User: A tyrosine sits between a histidine and a serine in an exposed loop of my target, an HTH cro/C1-type domain-containing protein from Actinomycetes. I have a 79-residue minibinder aimed at that loop.

The target: MPRRERPLDPGDSDLLRFATDLRRLREKAGGPSYRAMATRAHYSAASLSEAAGGRRLPTRSLTLAYVRVCGGNLAEWEQRWRRLVSGACPVRRPCC

The starting binder: SKERTIDRRLNGISPLVFELLEEGKITEKQFDSLMKINTAHILEFEKLVDDGELEKYADEMFKKIDEVEALVKEVVASN

The two are predicted to dock like this:
Amino acid sequence: MPRRERPLDPGDSDLLRFATDLRRLREKAGGPSYRAMATRAHYSAASLSEAAGGRRLPTRSLTLAYVRVCGGNLAEWEQRWRRLVSGACPVRRPCC
Amino acid sequence: SKERTIDRRLNGISPLVFELLEEGKITEKQFDSLMKINTAHILEFEKLVDDGELEKYADEMFKKIDEVEALVKEVVASN
């Protein structure tokens, strides 16, 4: 019996937004099932579903496969993915 | 689990083949052939999981994965 969704950490909100936008992209593509996507994406339906699940950042290749099948902008999504990978790394970053 | 391992290995072949095409190490025809094979294995894996039969056929799935990985290497070497 869920009373509320768990509060999101700041990093979690970026990941959830990424996942939400993947789901929206799929909706704009006509809402294909993950099984229908699997043949063209070359990933299992489970992997594609997990990519948009918001619990883990999907790999670059899985992200781009999902986006490609849904007709999204590959360069834009790769750049978004790279920003999330960089933001998820806690190691001090040099300026530049 | 064998399910998690097979899933990971099958889905790991796909990005490898995409990368090989991007790097020009295989042709588009070779890419299509390799991906057709691996995607068929992915769909077979999903059916086995849905039917509750994966454990029974796990060794066969591992053999198919080994064979696709070997085929990828052979195709690269032929160029």
């Amino acid at each position: 019996m869920p009373r509320r969704e768990r509060p999101l950490d700041p990093g979690d909100s970026d990941l959830l937004r990424f996942a939400t936008d993947l789901r929206r992209l799929r909706e704009k593509a006509g809402g294909p099932s993950y099984r229908a996507m699997a043949t063209r994406a070359h990933y299992s339906a489970a992997s594609l579903s997990e990519a948009a699940g918001g619990r883990r950042l999907p790999t670059r290749s899985l992200t781009l496969a999902y986006v490609r099948v849904c007709g999204g902008n590959l360069a834009e999504w790769e750049q978004r993915w790279r920003r999330l990978v960089s933001g998820a790394c806690p190691v001090r970053r040099p300026c530049c | 689990s064998k399910e998690r391992t097979i899933d990971r290995r099958l889905n790991g072949i796909s990005p490898l083949v995409f990368e090989l095409l991007e790097e020009g190490k295989i042709t588009e025809k070779q890419f299509d052939s390799l991906m057709k094979i691996n995607t068929a294995h992915i769909l077979e894996f999903e059916k086995l999981v849905d039917d509750g039969e994966l454990e029974k056929y796990a060794d066969e799935m591992f053999k198919k994965i080994d064979e696709v990985e070997a085929l990828v290497k052979e195709v690269v070497a032929s160029n």

How do they meet?

Model: The target's loop, H42, Y43 and S44, faces the binder's first two helices, with the target's R35 and R60 at the edges. All structures here, and all verdicts on whether an edit helps, hurts or preserves binding, are computed rather than measured. Each mutant is compared with the template, the best design so far.

User: What does N11Q do in the binder's first helix?

Model: N11 lies against the target's Y43 and hydrogen bonds to S47 and to both the backbone and side chain of S44. The mutant is predicted to bind worse. It has no reliable pose, but glutamine's extra carbon probably carries the amide past its partners.

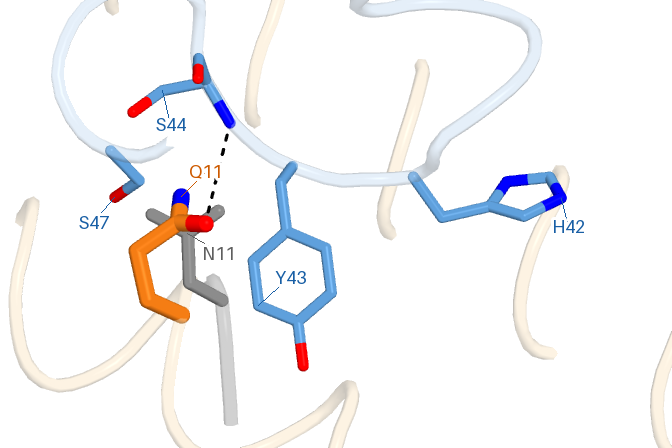
N11Q beside the target's H42, Y43, S44 and S47, with the old side chain gray, the new one orange and target residues blue. Throughout, dashed lines are the polar contacts of just the one model drawn; the description keeps to bonds found in a majority of the models.

User: And R8H, about a turn earlier?

Model: R8 has no lasting contact with the target. The prediction is essentially unchanged. Histidine makes no steady contact either, which likely explains the indifference. The template keeps R8.

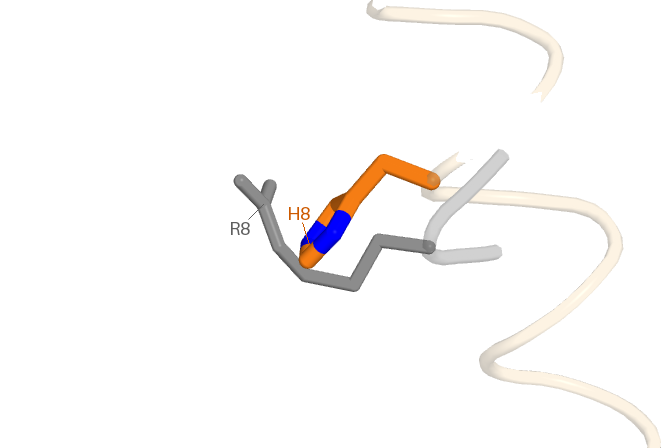
R8H, with no target residue near enough to draw.

User: How about D50E in the second helix?

Model: D50 forms a salt bridge with the target's R35. The mutant comes out about level with the template, so the edit is not kept. Retaining the negative charge may be enough, though the pose is too uncertain to say whether the bridge survives.

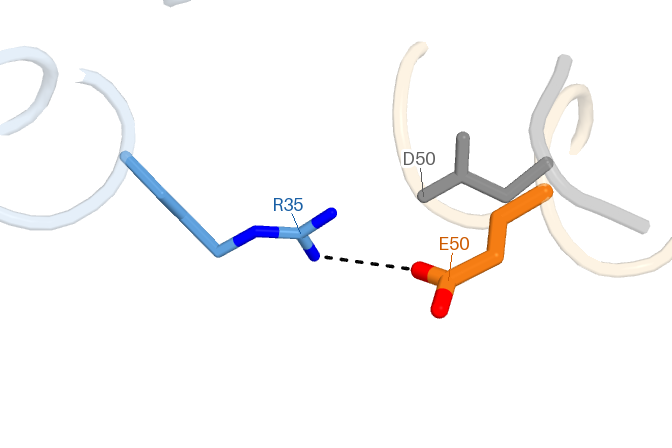
D50E with the target's R35.

User: What happens with N11V?

Model: This replaces the amide that bonds to the target's S44 and S47 with a branched hydrocarbon. By the model, the mutant is less likely to bind. Its placement is unresolved, but valine's side chain cannot hydrogen bond, a plausible cause.

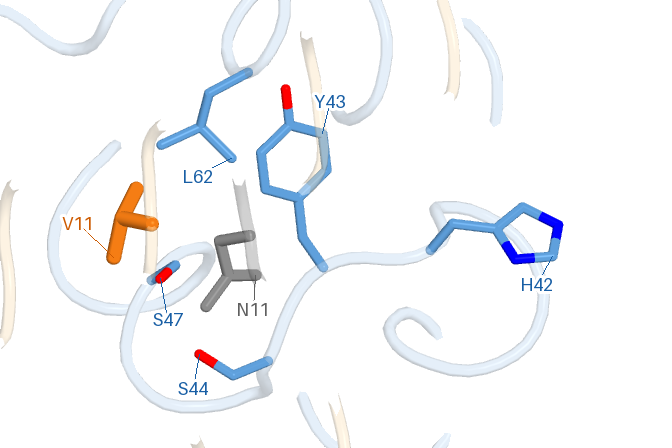
N11V among the target's H42, Y43, S44, S47 and L62.

User: What about E22A?

Model: E22, in the first helix, only grazes the target's R60. The calculation disfavors the edit. There is no dependable pose to inspect, but opposite charges attract at a distance, so the glutamate may contribute more than its light contact suggests.

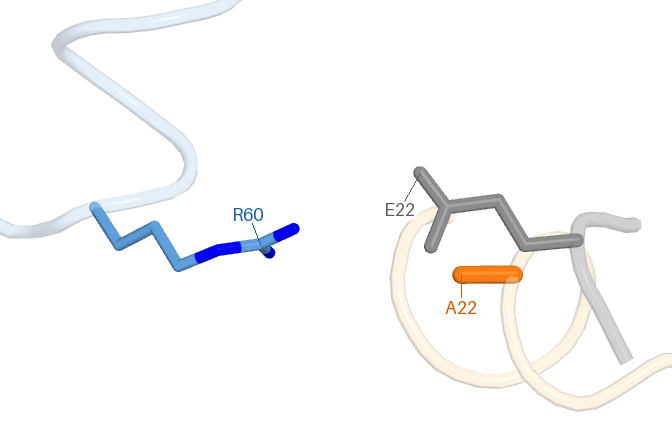
E22A with the target's R60.

User: And I42K?

Model: The binder's I42, in the second helix, rests on the target's Y43 and S44. This mutant comes out behind in the prediction. The model cannot place it with confidence. Presumably a flexible, charged lysine covers the loop less well than a compact, nonpolar isoleucine.

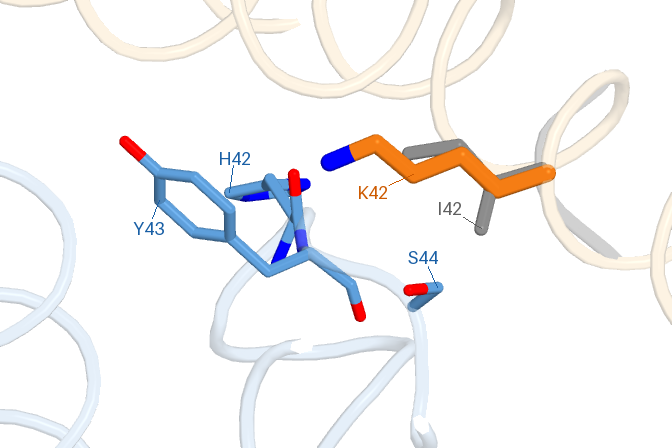
I42K laid onto the template's pose, with the target's H42, Y43 and S44.

User: Leucine is close to asparagine in shape. What does N11L give?

Model: It swaps the group bonded to the target's S44 and S47 for a nonpolar one, still next to Y43. Binding is predicted to be weaker. No trustworthy pose emerges, but the result suggests that shape without hydrogen bonding is not enough here.

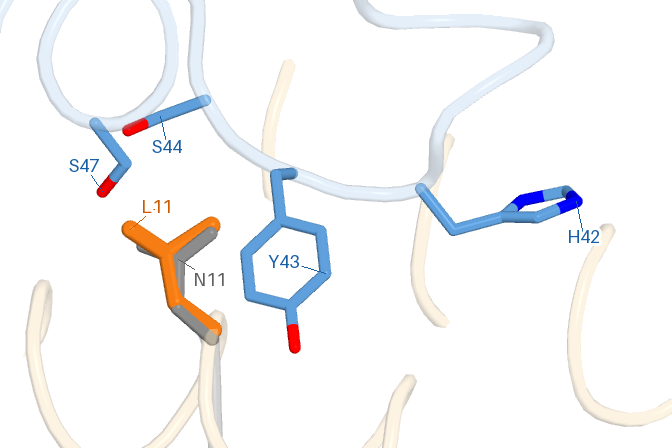
N11L laid onto the template's pose, with the target's H42, Y43, S44 and S47.

User: What about E46Q?

Model: E46, in the second helix, sits against the target's S44 and hydrogen bonds to the backbone of A45. The mutant comes out far ahead in the prediction and becomes the template. Q46 keeps those contacts and also leans on the target's R35. A neutral amide may be easier to tuck against the backbone than a carboxylate, which is costly to strip of water.

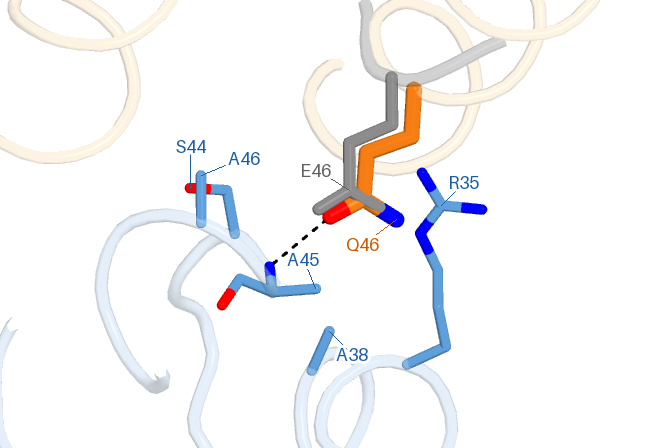
E46Q with the target's R35, A38, S44, A45 and A46.

User: With Q46 in place, how does M35F fare?

Model: The binder's M35, also in the second helix, touches the target's H42. The calculation strongly disfavors phenylalanine. The pose is uncertain, so I can only infer that a broad, rigid ring is too bulky beside the histidine.

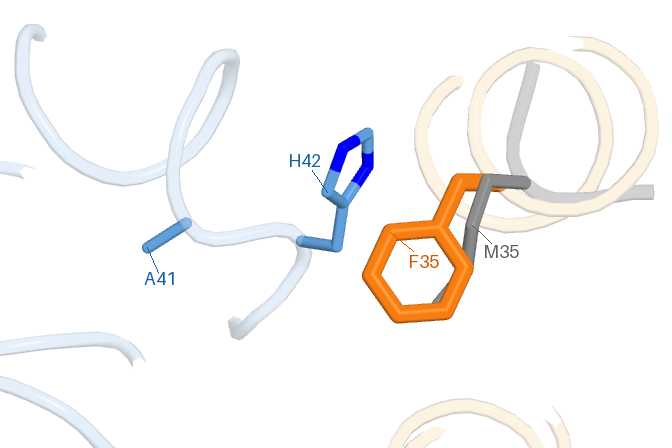
M35F near the target's A41 and H42.

User: Suppose R8H and I37K go in together?

Model: Neither R8 nor I37, a second-helix residue, touches the target steadily. The pair is predicted to bind better, and both edits enter the template. H8 and K37 make no steady contact either, so the contacts do not explain the gain. R8H was neutral on the starting design, but I37K is untested alone, and neither can be given the credit.

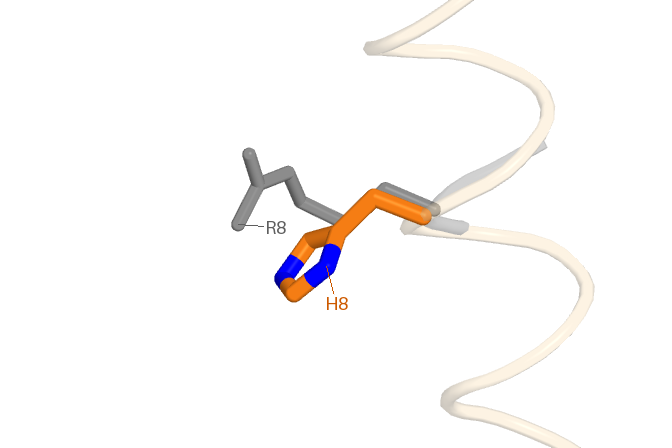
The R8H edit of this pair, with no target residue close enough to show.

User: What does N11H do on this template?

Model: Here N11 lies against the target's Y43 and S47 and still hydrogen bonds to S44 and S47. The model rates the mutant much less likely to bind and finds no convincing pose. Histidine is polar, but its ring probably cannot reproduce the amide's geometry. Together with glutamine, valine and leucine, it points to a need for both asparagine's size and its bonding pattern.

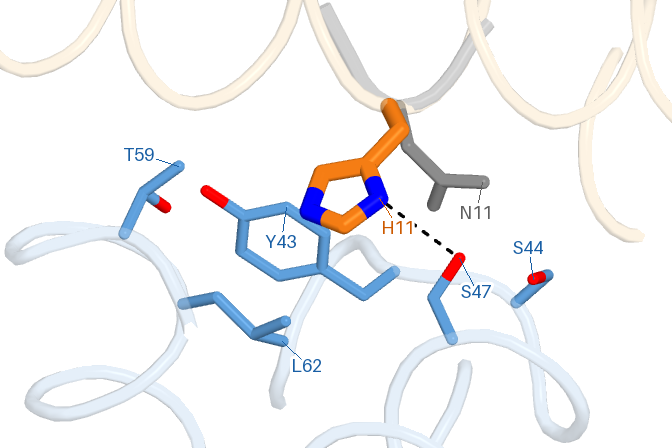
N11H among the target's Y43, S44, S47, T59 and L62.

User: And I42T?

Model: The binder's I42 still covers the target's Y43 and S44. With threonine, the design is predicted to bind far more weakly, and its position on the target is unclear. Threonine keeps the branching but is smaller and more polar. As with lysine, the likely loss is a well-fitted nonpolar surface.

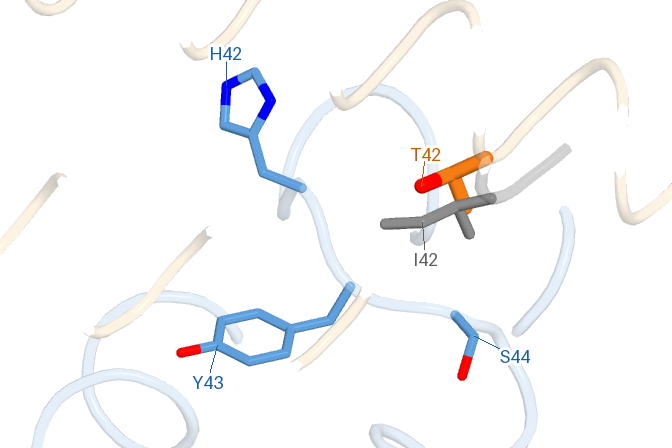
I42T with the target's H42, Y43 and S44.

User: What about M35I?

Model: This changes the methionine lying against the target's H42. The calculation favors the edit, and it is carried forward. I35 touches the same histidine and gains no new partner. Isoleucine is less flexible than methionine and smaller than phenylalanine, so it may hold that contact without crowding.

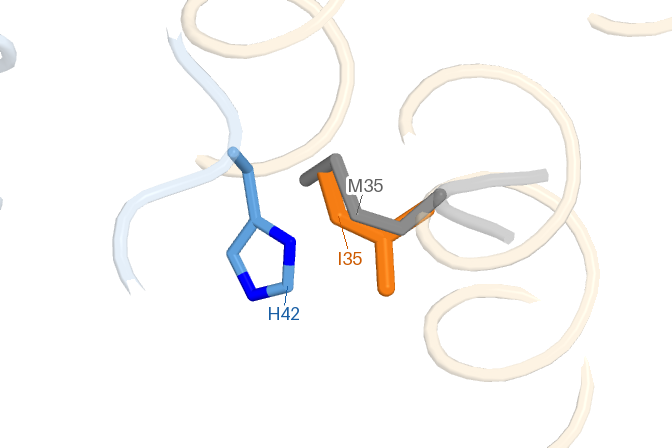
M35I with the target's H42.

User: How do S14D and Q46M do together?

Model: S14, in the first helix, touches the target's H42 and hydrogen bonds to its backbone. Q46 contacts the target's R35 and S44 and bonds to the backbone of A45. The mutant falls far behind in the prediction, with no credible pose. Aspartate lacks serine's hydrogen bond donor and methionine lacks glutamine's amide, so either edit, or both, could be responsible.

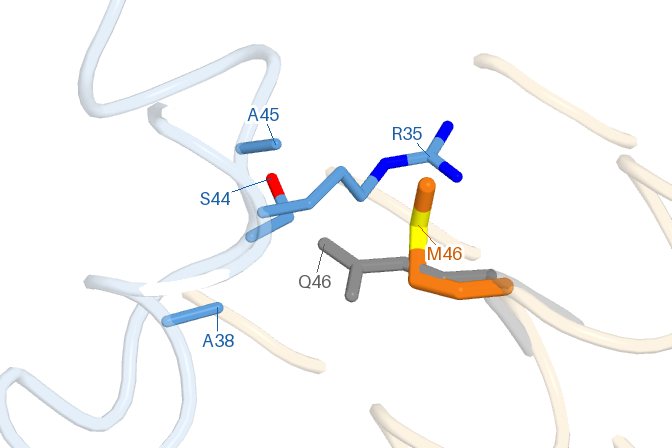
Q46M from this pair laid onto the template's pose, with the target's R35, A38, S44 and A45.

User: And D7S with D50W?

Model: D7, in the first helix, hydrogen bonds to the target's S44, while D50 pairs with the target's R35. The combination is predicted to bind much worse, and the model cannot settle how it sits. It removes negative charge facing an arginine-rich target and adds a bulky ring. Either could matter, and the edits' effects cannot be separated.

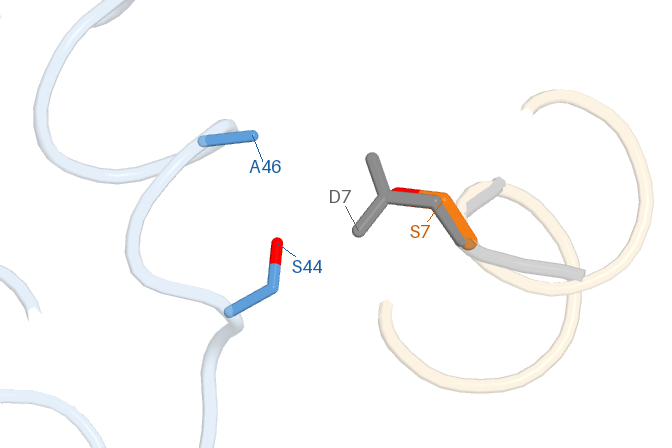
D7S from this pair laid onto the template's pose, with the target's S44 and A46.

User: What does P15D do?

Model: P15, within the first helix, rests against the target's Y43. The mutant is predicted to bind far more tightly and becomes the template. D15 both touches and hydrogen bonds to the target's Y43 and T59. Nearby, the binder's F18 gains contact with the target's Y43 and S61, and its E19 forms a salt bridge with R60, while its S14 stops packing against H42.

Aspartate probably suits this spot because tyrosine and threonine offer hydroxyl groups that proline's side chain cannot bond to. Removing proline may also let the helix sit more evenly.

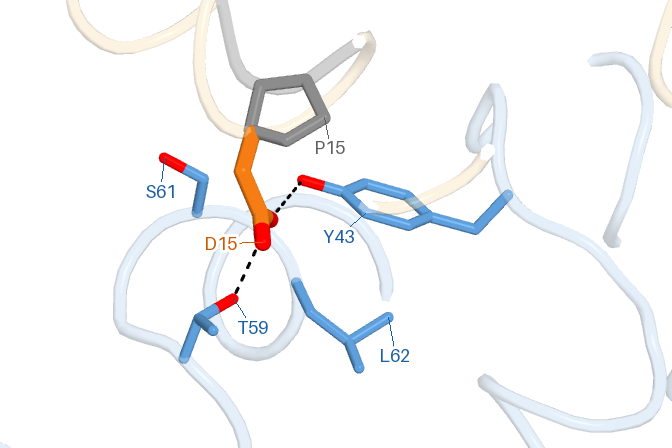
P15D with the target's Y43, T59, S61 and L62.

User: Which design is best overall?

Model: This one, which carries R8H, P15D, M35I, I37K and E46Q. It comes out far ahead of the start in the prediction, and its interface is modelled with confidence.

Its sequence: SKERTIDHRLNGISDLVFELLEEGKITEKQFDSLIKKNTAHILEFQKLVDDGELEKYADEMFKKIDEVEALVKEVVASN

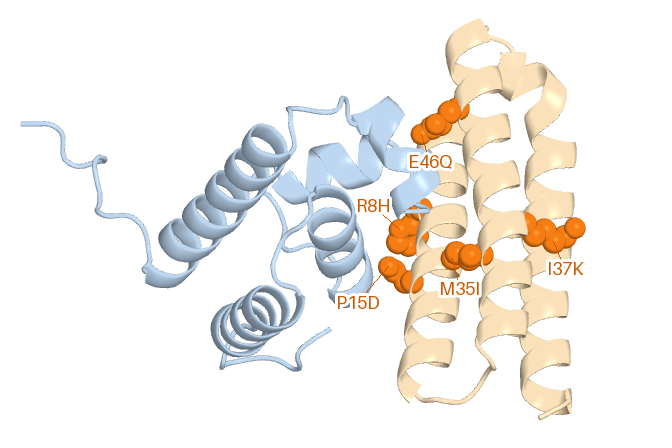
The final complex, with the target pale blue, the binder pale orange and side chains that differ from the start as orange spheres.

User: So what does this target want from a binder?

Model: The predictions favor precisely sized polar groups around the target's H42, Y43 and S44. On the binder, that means asparagine at 11 for the target's S44 and S47, aspartate at 15 for Y43 and T59, and neutral glutamine at 46 for the backbone of A45. The binder's D7, S14 and T39 add hydrogen bonds to the loop, though none is tested alone.

Nonpolar side chains complete the fit, with isoleucines favored at binder positions 35 and 42, and F18 lying across the target's H42, Y43 and S61. At the edges, the modelled interface pairs acids with the target's arginines: E19 and E22 with R60, and D50 with R35, where glutamate scores about as well.

The calculations argue against replacing the binder's N11, putting a bulky ring at 35, placing a charged or small polar residue at 42, or trimming E22 to alanine. They also disfavor the pairs S14D with Q46M and D7S with D50W.